# Side-chain substitutions in a minibinder against a GNAT family acetyltransferase

The target was a GNAT family acetyltransferase from Pseudomonadota, or possibly one domain of it.

Target sequence: MRVADHCLAVADLWVMSDDDDHAVAFMGLTDNSIDSLFVSPAHAGKGIGRQLVEHARSLAGPLMVDVNEQNLPAVGFYGRLGFRVTGQSERDNDGRPHPLLHMAMV

Starting binder sequence: SLYFINRVGGSPEIRPLLPRLREARRQLPPRQAESPLSDEEEAALAEALEILTEIIRAMREEAQ

Predicted structure:
Amino acid sequence: MRVADHCLAVADLWVMSDDDDHAVAFMGLTDNSIDSLFVSPAHAGKGIGRQLVEHARSLAGPLMVDVNEQNLPAVGFYGRLGFRVTGQSERDNDGRPHPLLHMAMV
Amino acid sequence: SLYFINRVGGSPEIRPLLPRLREARRQLPPRQAESPLSDEEEAALAEALEILTEIIRAMREEAQ
Repeated sequence: MRVADHCLAVADLWVMSDDDDHAVAFMGLTDNSIDSLFVSPAHAGKGIGRQLVEHARSLAGPLMVDVNEQNLPAVGFYGRLGFRVTGQSERDNDGRPHPLLHMAMV
Repeated sequence: SLYFINRVGGSPEIRPLLPRLREARRQLPPRQAESPLSDEEEAALAEALEILTEIIRAMREEAQ
């Protein structure tokens, strides 16, 4: 079990809903760091992820996120929103050999 | 609509949902955005979203 996910399961969570109050996406945010961001596949491509990130930016200023370097779709998503790679770790936050890219808004 | 969830203790309707939400989120990869998910991860996401829907509706009912 990943400790970071457990610690953030019910804290500072932003949730997007449709007009019928069905949750379609959520974002975990601590200070200016995005801890998680998920959008329902049924609502993909509608700009919901961008809206959540823009909301976080308005609250916390320039944002940061760590993304597995092999997760090219996520790297592309954050890159299009103005995040740039600022560093790299050879292991994830649980010590597994899954390199992370550190990305931050300019 | 956009909702913020940061509750300790919560109401009787919401409190039992928090452990279920935590468990569903544990099954998701960390710090993901618009990345492909396995079938198991998609099921966990769907469960997390259903639980969040229940929480939102309970919050709305309590506000009325």

All structures were computed, as was every judgement that a change strengthened, weakened or preserved binding; nothing was measured.

## I5K/R31G

Binder I5, in the N-terminal strand, formed a backbone hydrogen bond with target L13 and packed against V15. The binder's loop residue R31 bonded through its backbone to target D35 and lay against D35 and D66.

Predicted binding improved with I5K/R31G, and this candidate became the best design so far. The pose shifted, leaving K5 without a stable contact, while G31 kept the backbone bond and binder A48 reached target F26. The arginine side chain thus seemed dispensable, although the contacts did not explain the gain.

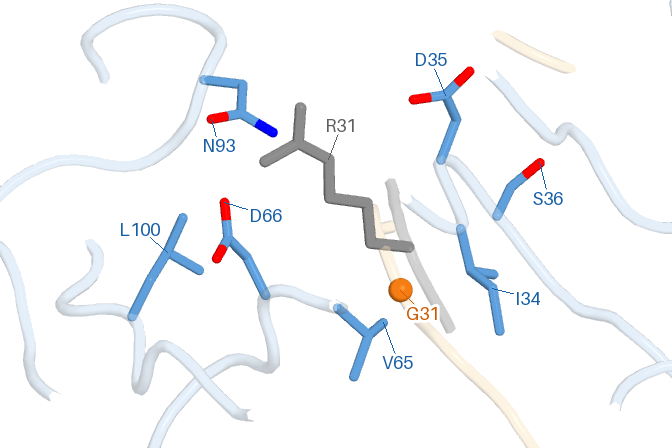
R31G near target D35, S36 and D66, with the old side chain in gray, the new one in orange and target residues in blue. Each close-up shows one of several predicted models, with close polar atoms joined by dashes; some don't hold up in repeat predictions, and the text doesn't count them.

## F4M/L49F

Binder F4, in the strand, now had no consistent partner, whereas L49, in the second helix, rested on target A23, V24, A25 and S40.

F4M/L49F was predicted to make the binder bind worse and was dropped. M4 only grazed target A9, and F49 added target F26 and V39 to the leucine's contacts. The ring may have been too bulky, but neither substitution could be blamed individually.

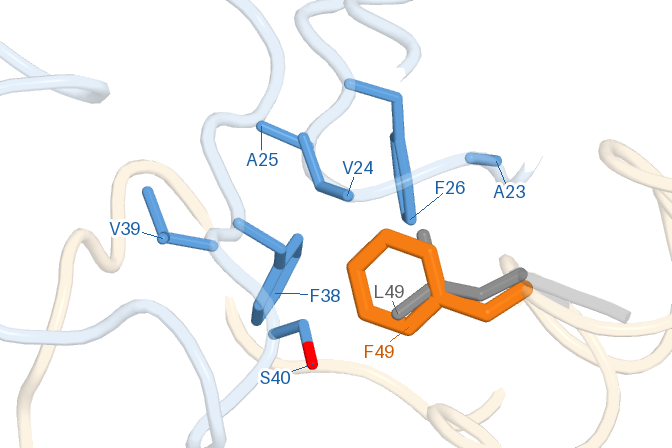
L49F beside target A23, V24, A25, F26 and S40.

## K5I

This candidate restored isoleucine at binder strand position 5, where lysine made no lasting contact.

According to the prediction, K5I made the binder better at holding the target, and it became the best design so far. In a shifted pose, I5 packed against target W14, M16, L52 and H55, while binder Y3 settled on target M16, D18 and V24. This largely nonpolar patch probably suited a branched hydrocarbon better than a charged lysine. Only R31G now differed from the start, so the net gain could be assigned to it.

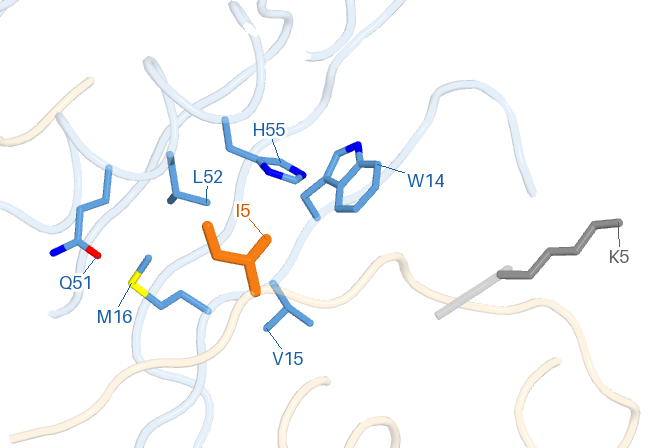
K5I near target W14, M16, L52 and H55, with the old binder superposed on the new pose.

## F4L/N6M/L18V/L52V

In the binder's strand, F4 and N6 made backbone bonds with target S17 and V15, respectively, and F4 also lay against D18 and D19. In its helices, L18 touched target L8, and L52 touched target V15 and F26.

The variant was predicted to reduce affinity greatly and was discarded. The pose changed: L4 moved to target D12 and W14, M6 to D12, and binder Y3 lost its packing. V18 retained target L8, while V52 exchanged target F26 for A23. The strand had apparently slipped out of register, meaning that it paired with different target residues, which may have caused the loss.

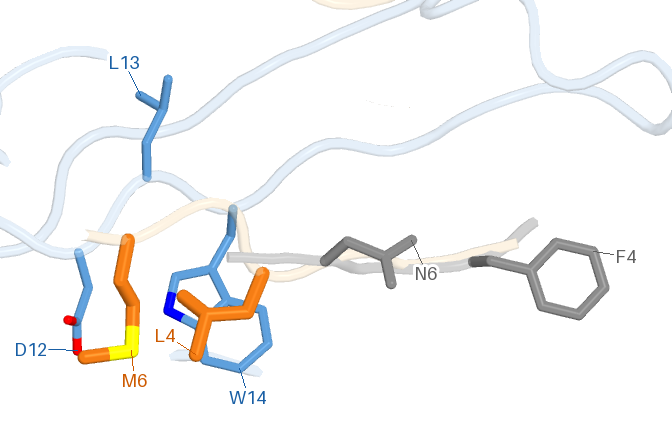
F4L/N6M near target D12, L13 and W14, with the old binder superposed on the new pose.

## Y3F/L45Y

Binder Y3, just before the strand, packed against target M16, D18, V24, H43 and I48. Binder L45, in the second helix, sat on target F26 and F38.

For Y3F/L45Y, the predicted consequence was a large loss in complex formation, and neither substitution was kept. Both new residues preserved the old contacts, and F3 also reached target K46, so the contacts offered no explanation. Removing a hydroxyl near polar residues, or forcing a larger, more polar side chain against two phenylalanines, could each have been costly.

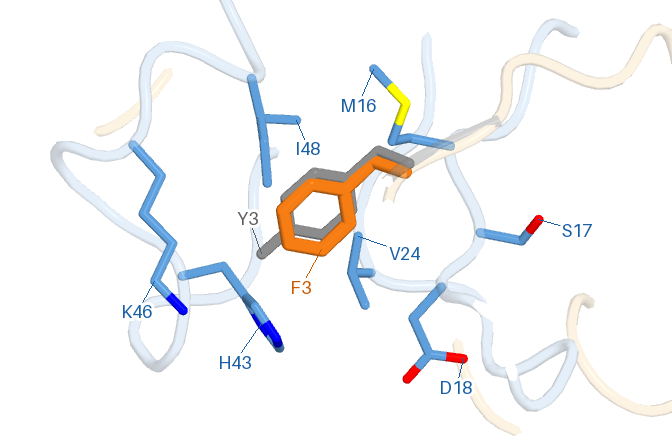
Y3F among target M16, D18, V24, H43, K46 and I48.

## F4L

Here the only substitution was at binder F4, which paired with the backbone of target S17 and packed against D18 and D19.

The computed verdict was weaker binding, so phenylalanine stayed. L4 again moved to target D12 and W14, binder S1 took over the bond to target S17, and binder Y3 left target M16, D18 and V24. F4L alone therefore sufficed to displace the strand, suggesting that the aromatic ring helped set its register.

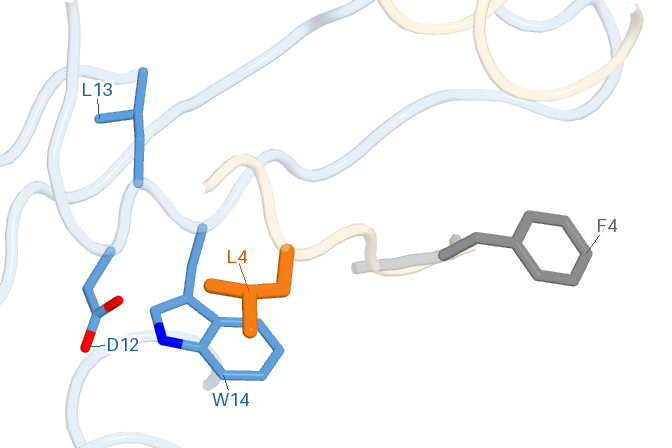
F4L near target D12, L13 and W14, with the old binder superposed on the new pose.

## R25K/L49Q/L52I/I56V

Binder R25, in the first helix, packed on target F26 and hydrogen-bonded to S36. Along the second helix, L49 covered target A23 to A25 and S40, L52 met target V15 and F26, and I56 met target V15, S17 and D21.

Together, these substitutions were expected to make binding far worse, and the candidate was rejected. In an altered pose, K25 kept only target F26 and V56 only target D21, and binder Y3 lost its packing. Q49 bonded to the backbone of target A23 and V24 and touched F26, while I52 added target L13 and A23. A polar residue at 49 and a shorter one at 56 plausibly weakened the helix's hydrophobic face.

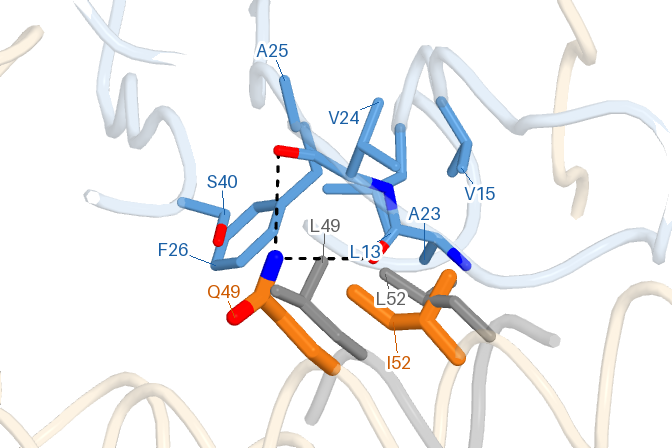
L49Q/L52I beside target L13, V15, A23, V24 and F26.

## P30N

P30, in the loop between the binder's helices, had no persistent contact with the target.

In the prediction, P30N left the binder about as good at holding the target as before, and proline was retained. N30 merely brushed target D92, N93 and D94, consistent with a peripheral position.

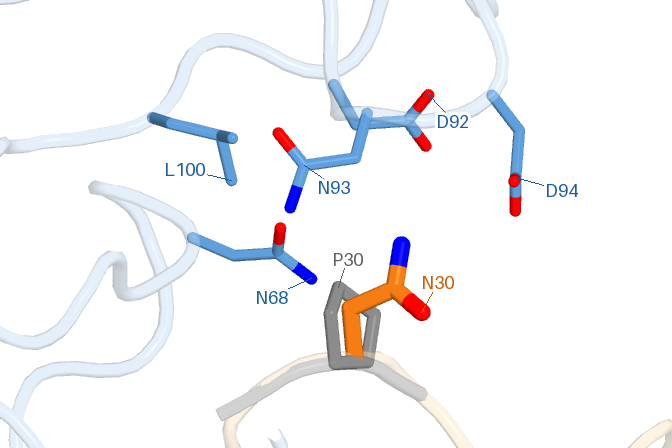
P30N near target N68, D92, N93 and D94.

## P29Y/Q32W/A33R/S35Y

In the same binder loop, P29 packed on target F38 and S35 hydrogen-bonded to target N71. Q32 and A33 made only glancing contacts around target L37 and F38.

This set was modelled as affinity-reducing and was not adopted. The pose moved, with Y29 reaching target D92 and R96, R33 bonding through its backbone to target N71, and Y35 lying on target P73. W32 found no stable partner. So much added bulk may have kept the loop from seating near target F38.

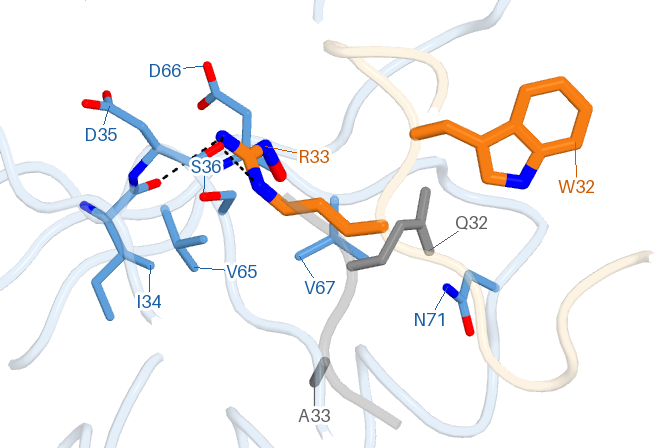
Q32W/A33R near target D35, S36, D66 and N71, with the old binder superposed on the new pose.

## V8L

Binder V8, just beyond the strand, both packed against target L13 and bonded to its backbone.

The predicted effect of V8L on complex formation was a loss, so valine remained. The leucine gave up both interactions and only skimmed target A9. Valine, branched close to the backbone, favors extended conformations and may have supported the pairing better.

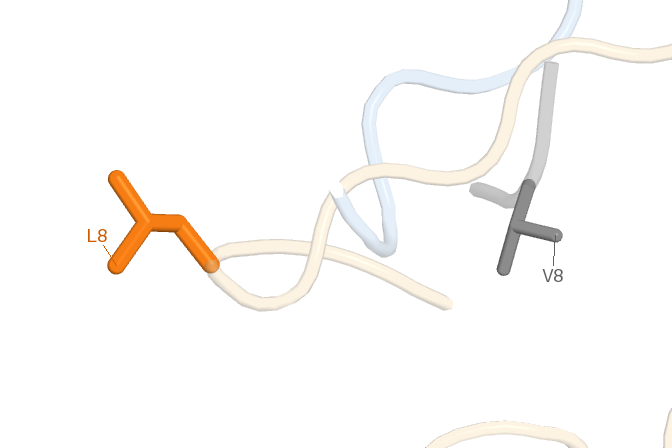
V8L, with the old binder superposed on the new pose and no target residue close enough to be drawn.

## Q32N/L49V/T53L/I56Y

Binder Q32 lightly touched the surface around target F38 and N71. In the second helix, L49 lay over target A23 to A25 and S40, T53 packed on target H22 and bonded to the A23 backbone, and I56 contacted target V15, S17 and D21.

Predicted binding worsened sharply, and the candidate was set aside. In the shifted pose, N32 packed on target F38 and bonded to N71, but V49 scarcely reached target A23. L53 touched that residue without the hydrogen bond, and Y56 bonded to target D21 while leaving V15. Binder Y3 was also dislodged. Poorer helix packing probably outweighed the new polar contacts.

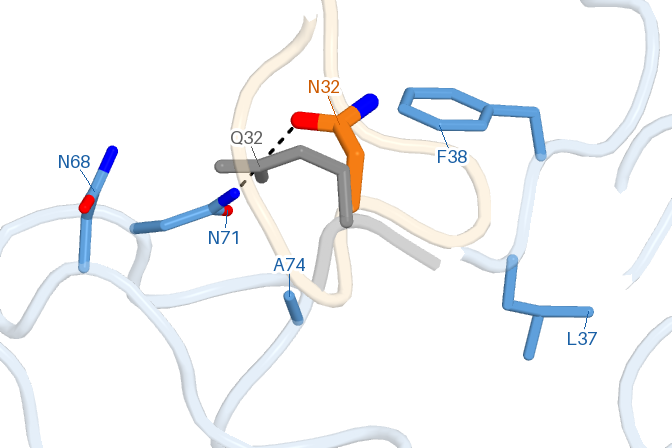
Q32N near target L37, F38, N71 and A74.

## L2Y/R25K/A33G/S35A

Binder L2, near the N terminus, loosely touched target S17 to D19, and the helical R25 contacted target F26 and S36. In the binder's loop, A33 grazed target L37 to V39, and S35 bonded to target N71.

These substitutions were predicted to make the binder bind better, and all entered the best design so far. Y2 formed a backbone bond with target D19, as did G33 with target L37. K25 kept target F26, and A35 packed on target P73 and A74. Binder G9 also paired with target L13, and binder E34 bonded to the target G45 backbone. Smaller side chains may have let the loop lie closer, though no substitution was isolated. R25K had also appeared in a much poorer candidate, so its own effect remained unknown.

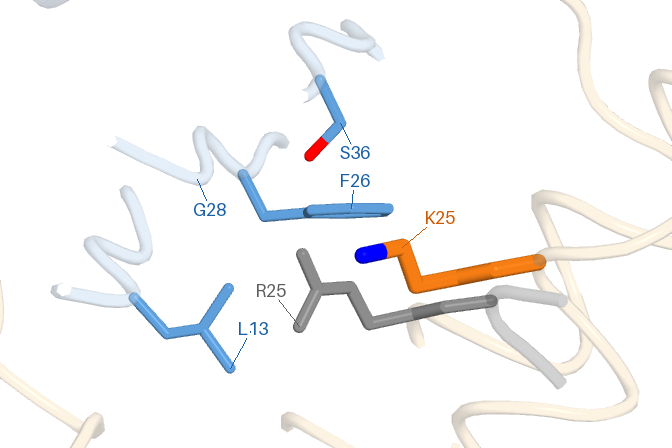
R25K near target L13, F26 and S36.

## F4L/R7E/Q32L/A48G

In the binder's strand, F4 engaged target S17 to D19, while R7 formed a salt bridge with target D12 and lay on W14. The loop residue Q32 now packed on target F38 and bonded to N71, and the helical A48 touched target F26.

According to the prediction, this candidate held the target far less well, and it was abandoned. The pose shifted, with L4 once more at target D12 and W14 and binder Y3 displaced. E7 lost the salt bridge, L32 turned to target Y78, and G48 made no steady contact. Reversing the charge that faced target D12 likely compounded the slippage already seen with F4L.

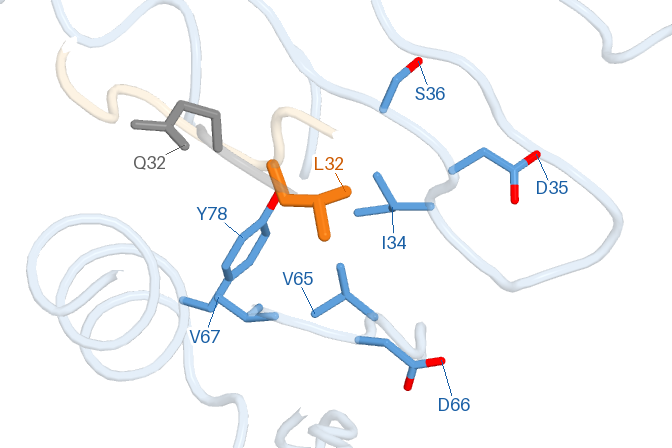
Q32L near target D35, S36, D66 and Y78.

## Y3R/F4G/E34D/P36K

Binder Y3 packed on target M16, D18, V24, K46 and I48 and now hydrogen-bonded to H43 and K46, while F4 paired with target S17. In the binder's loop, E34 lay against target V39, G49 and F77 and bonded to the backbone of G45 and G49. Binder P36 rested on target P73.

The combination was computed to be strongly affinity-reducing and was not carried forward. R3 took over the pairing with target S17 and formed a salt bridge with D21, leaving the tyrosine's site largely vacated. G4 barely made contact, the shorter D34 lost the hydrogen bonds, and K36 left target P73. The new salt bridge apparently could not offset losses in both strand and loop.

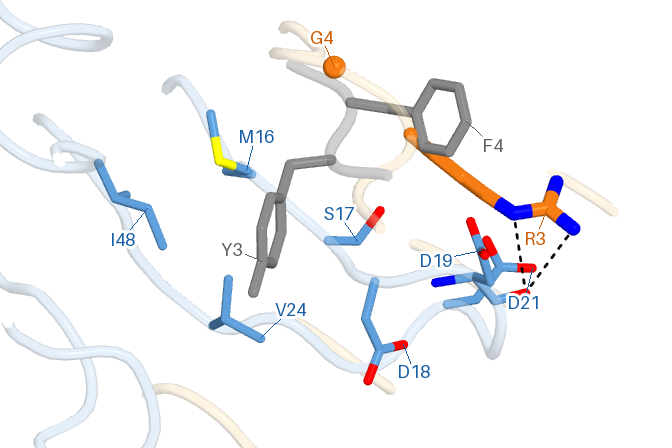
Y3R/F4G near target M16, S17, D18, D19 and D21.

## S1Y

The binder's first residue, S1, made only marginal contact with target D19.

S1Y brought a predicted loss in complex formation, and serine was kept. Y1 was equally marginal, although binder Y2 gained packing against target D19. The contacts did not account for the decline.

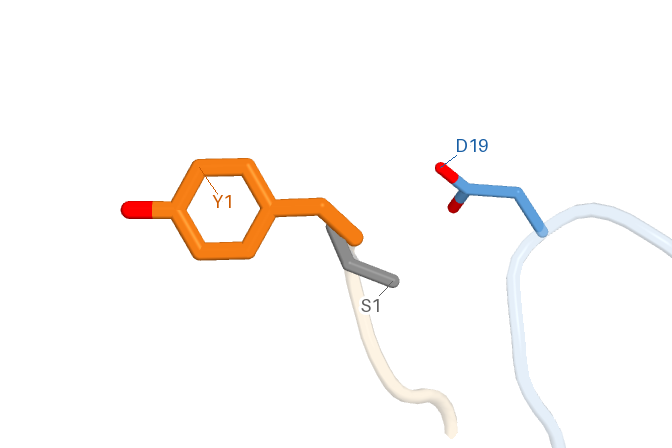
S1Y beside target D19.

## Y3N/R60K

Binder Y3 occupied its site between target M16, V24, H43, K46 and I48. R60, late in the binder's second helix, formed a salt bridge with target D21.

Binding was predicted to worsen, so the best design so far stood. K60 preserved the salt bridge, but the pose shifted and N3 bonded to target V15 and S17. Binder F4 lost its pairing with target S17, and binder I5 left target W14. Loss of the tyrosine anchor was the likelier cause, although the substitutions were not tested separately.

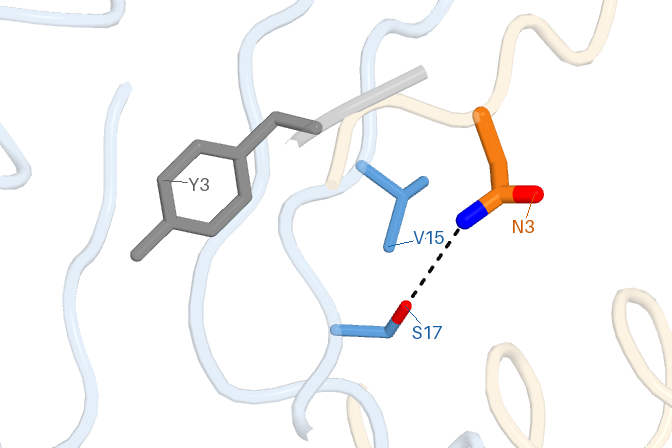
Y3N near target V15 and S17, with the old binder superposed on the new pose.

## The final design and the target's preferences

The best design overall carried L2Y/R25K/R31G/A33G/S35A. It was predicted to bind far better than the starting binder, with a confidently modelled interface.

Final binder sequence: SYYFINRVGGSPEIRPLLPRLREAKRQLPPGQGEAPLSDEEEAALAEALEILTEIIRAMREEAQ

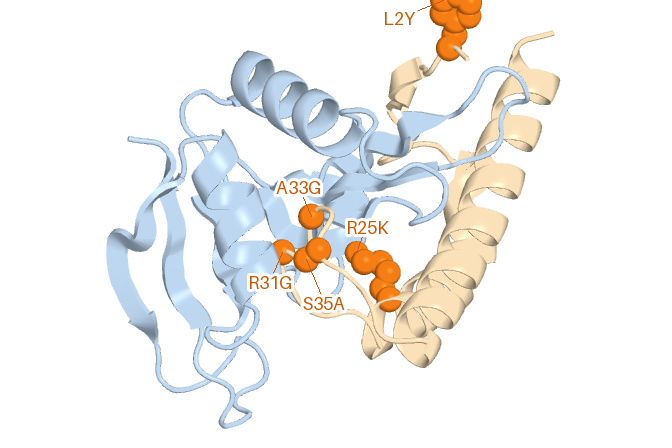
The final complex, with the target in pale blue, the binder in pale orange and the side chains that differ from the start as orange spheres.

The predictions favored an N-terminal binder strand paired in a particular register along target L13 to D19. Binder position 3 was best served by tyrosine, whose ring and hydroxyl suited the mixed site around target M16, H43 and I48. Single substitutions supported phenylalanine over leucine at 4, isoleucine over lysine at 5 and valine over leucine at 8. A positive charge at 7 complemented target D12.

In the binder's loop, the predictions favored glycine at 31 and, as part of a group, glycine at 33 and alanine at 35. The better models also kept a polar glutamine at 32 for target N71 and a glutamate at 34, long enough to reach the backbone of target G45 and G49. Position 30 tolerated asparagine.

On the second helix, the favored face was aliphatic, with binder L45, A48, L49, L52 and I56 covering target V15, A23 to F26 and F38. It was edged by polar contacts from binder T53, R57 and R60 to target D20 through A23. This evidence came from combined substitutions and was less specific to each position. Overall, the predictions argued against displacing binder Y3, crowding the loop with large side chains, or making the helix's packing residues smaller, aromatic or polar.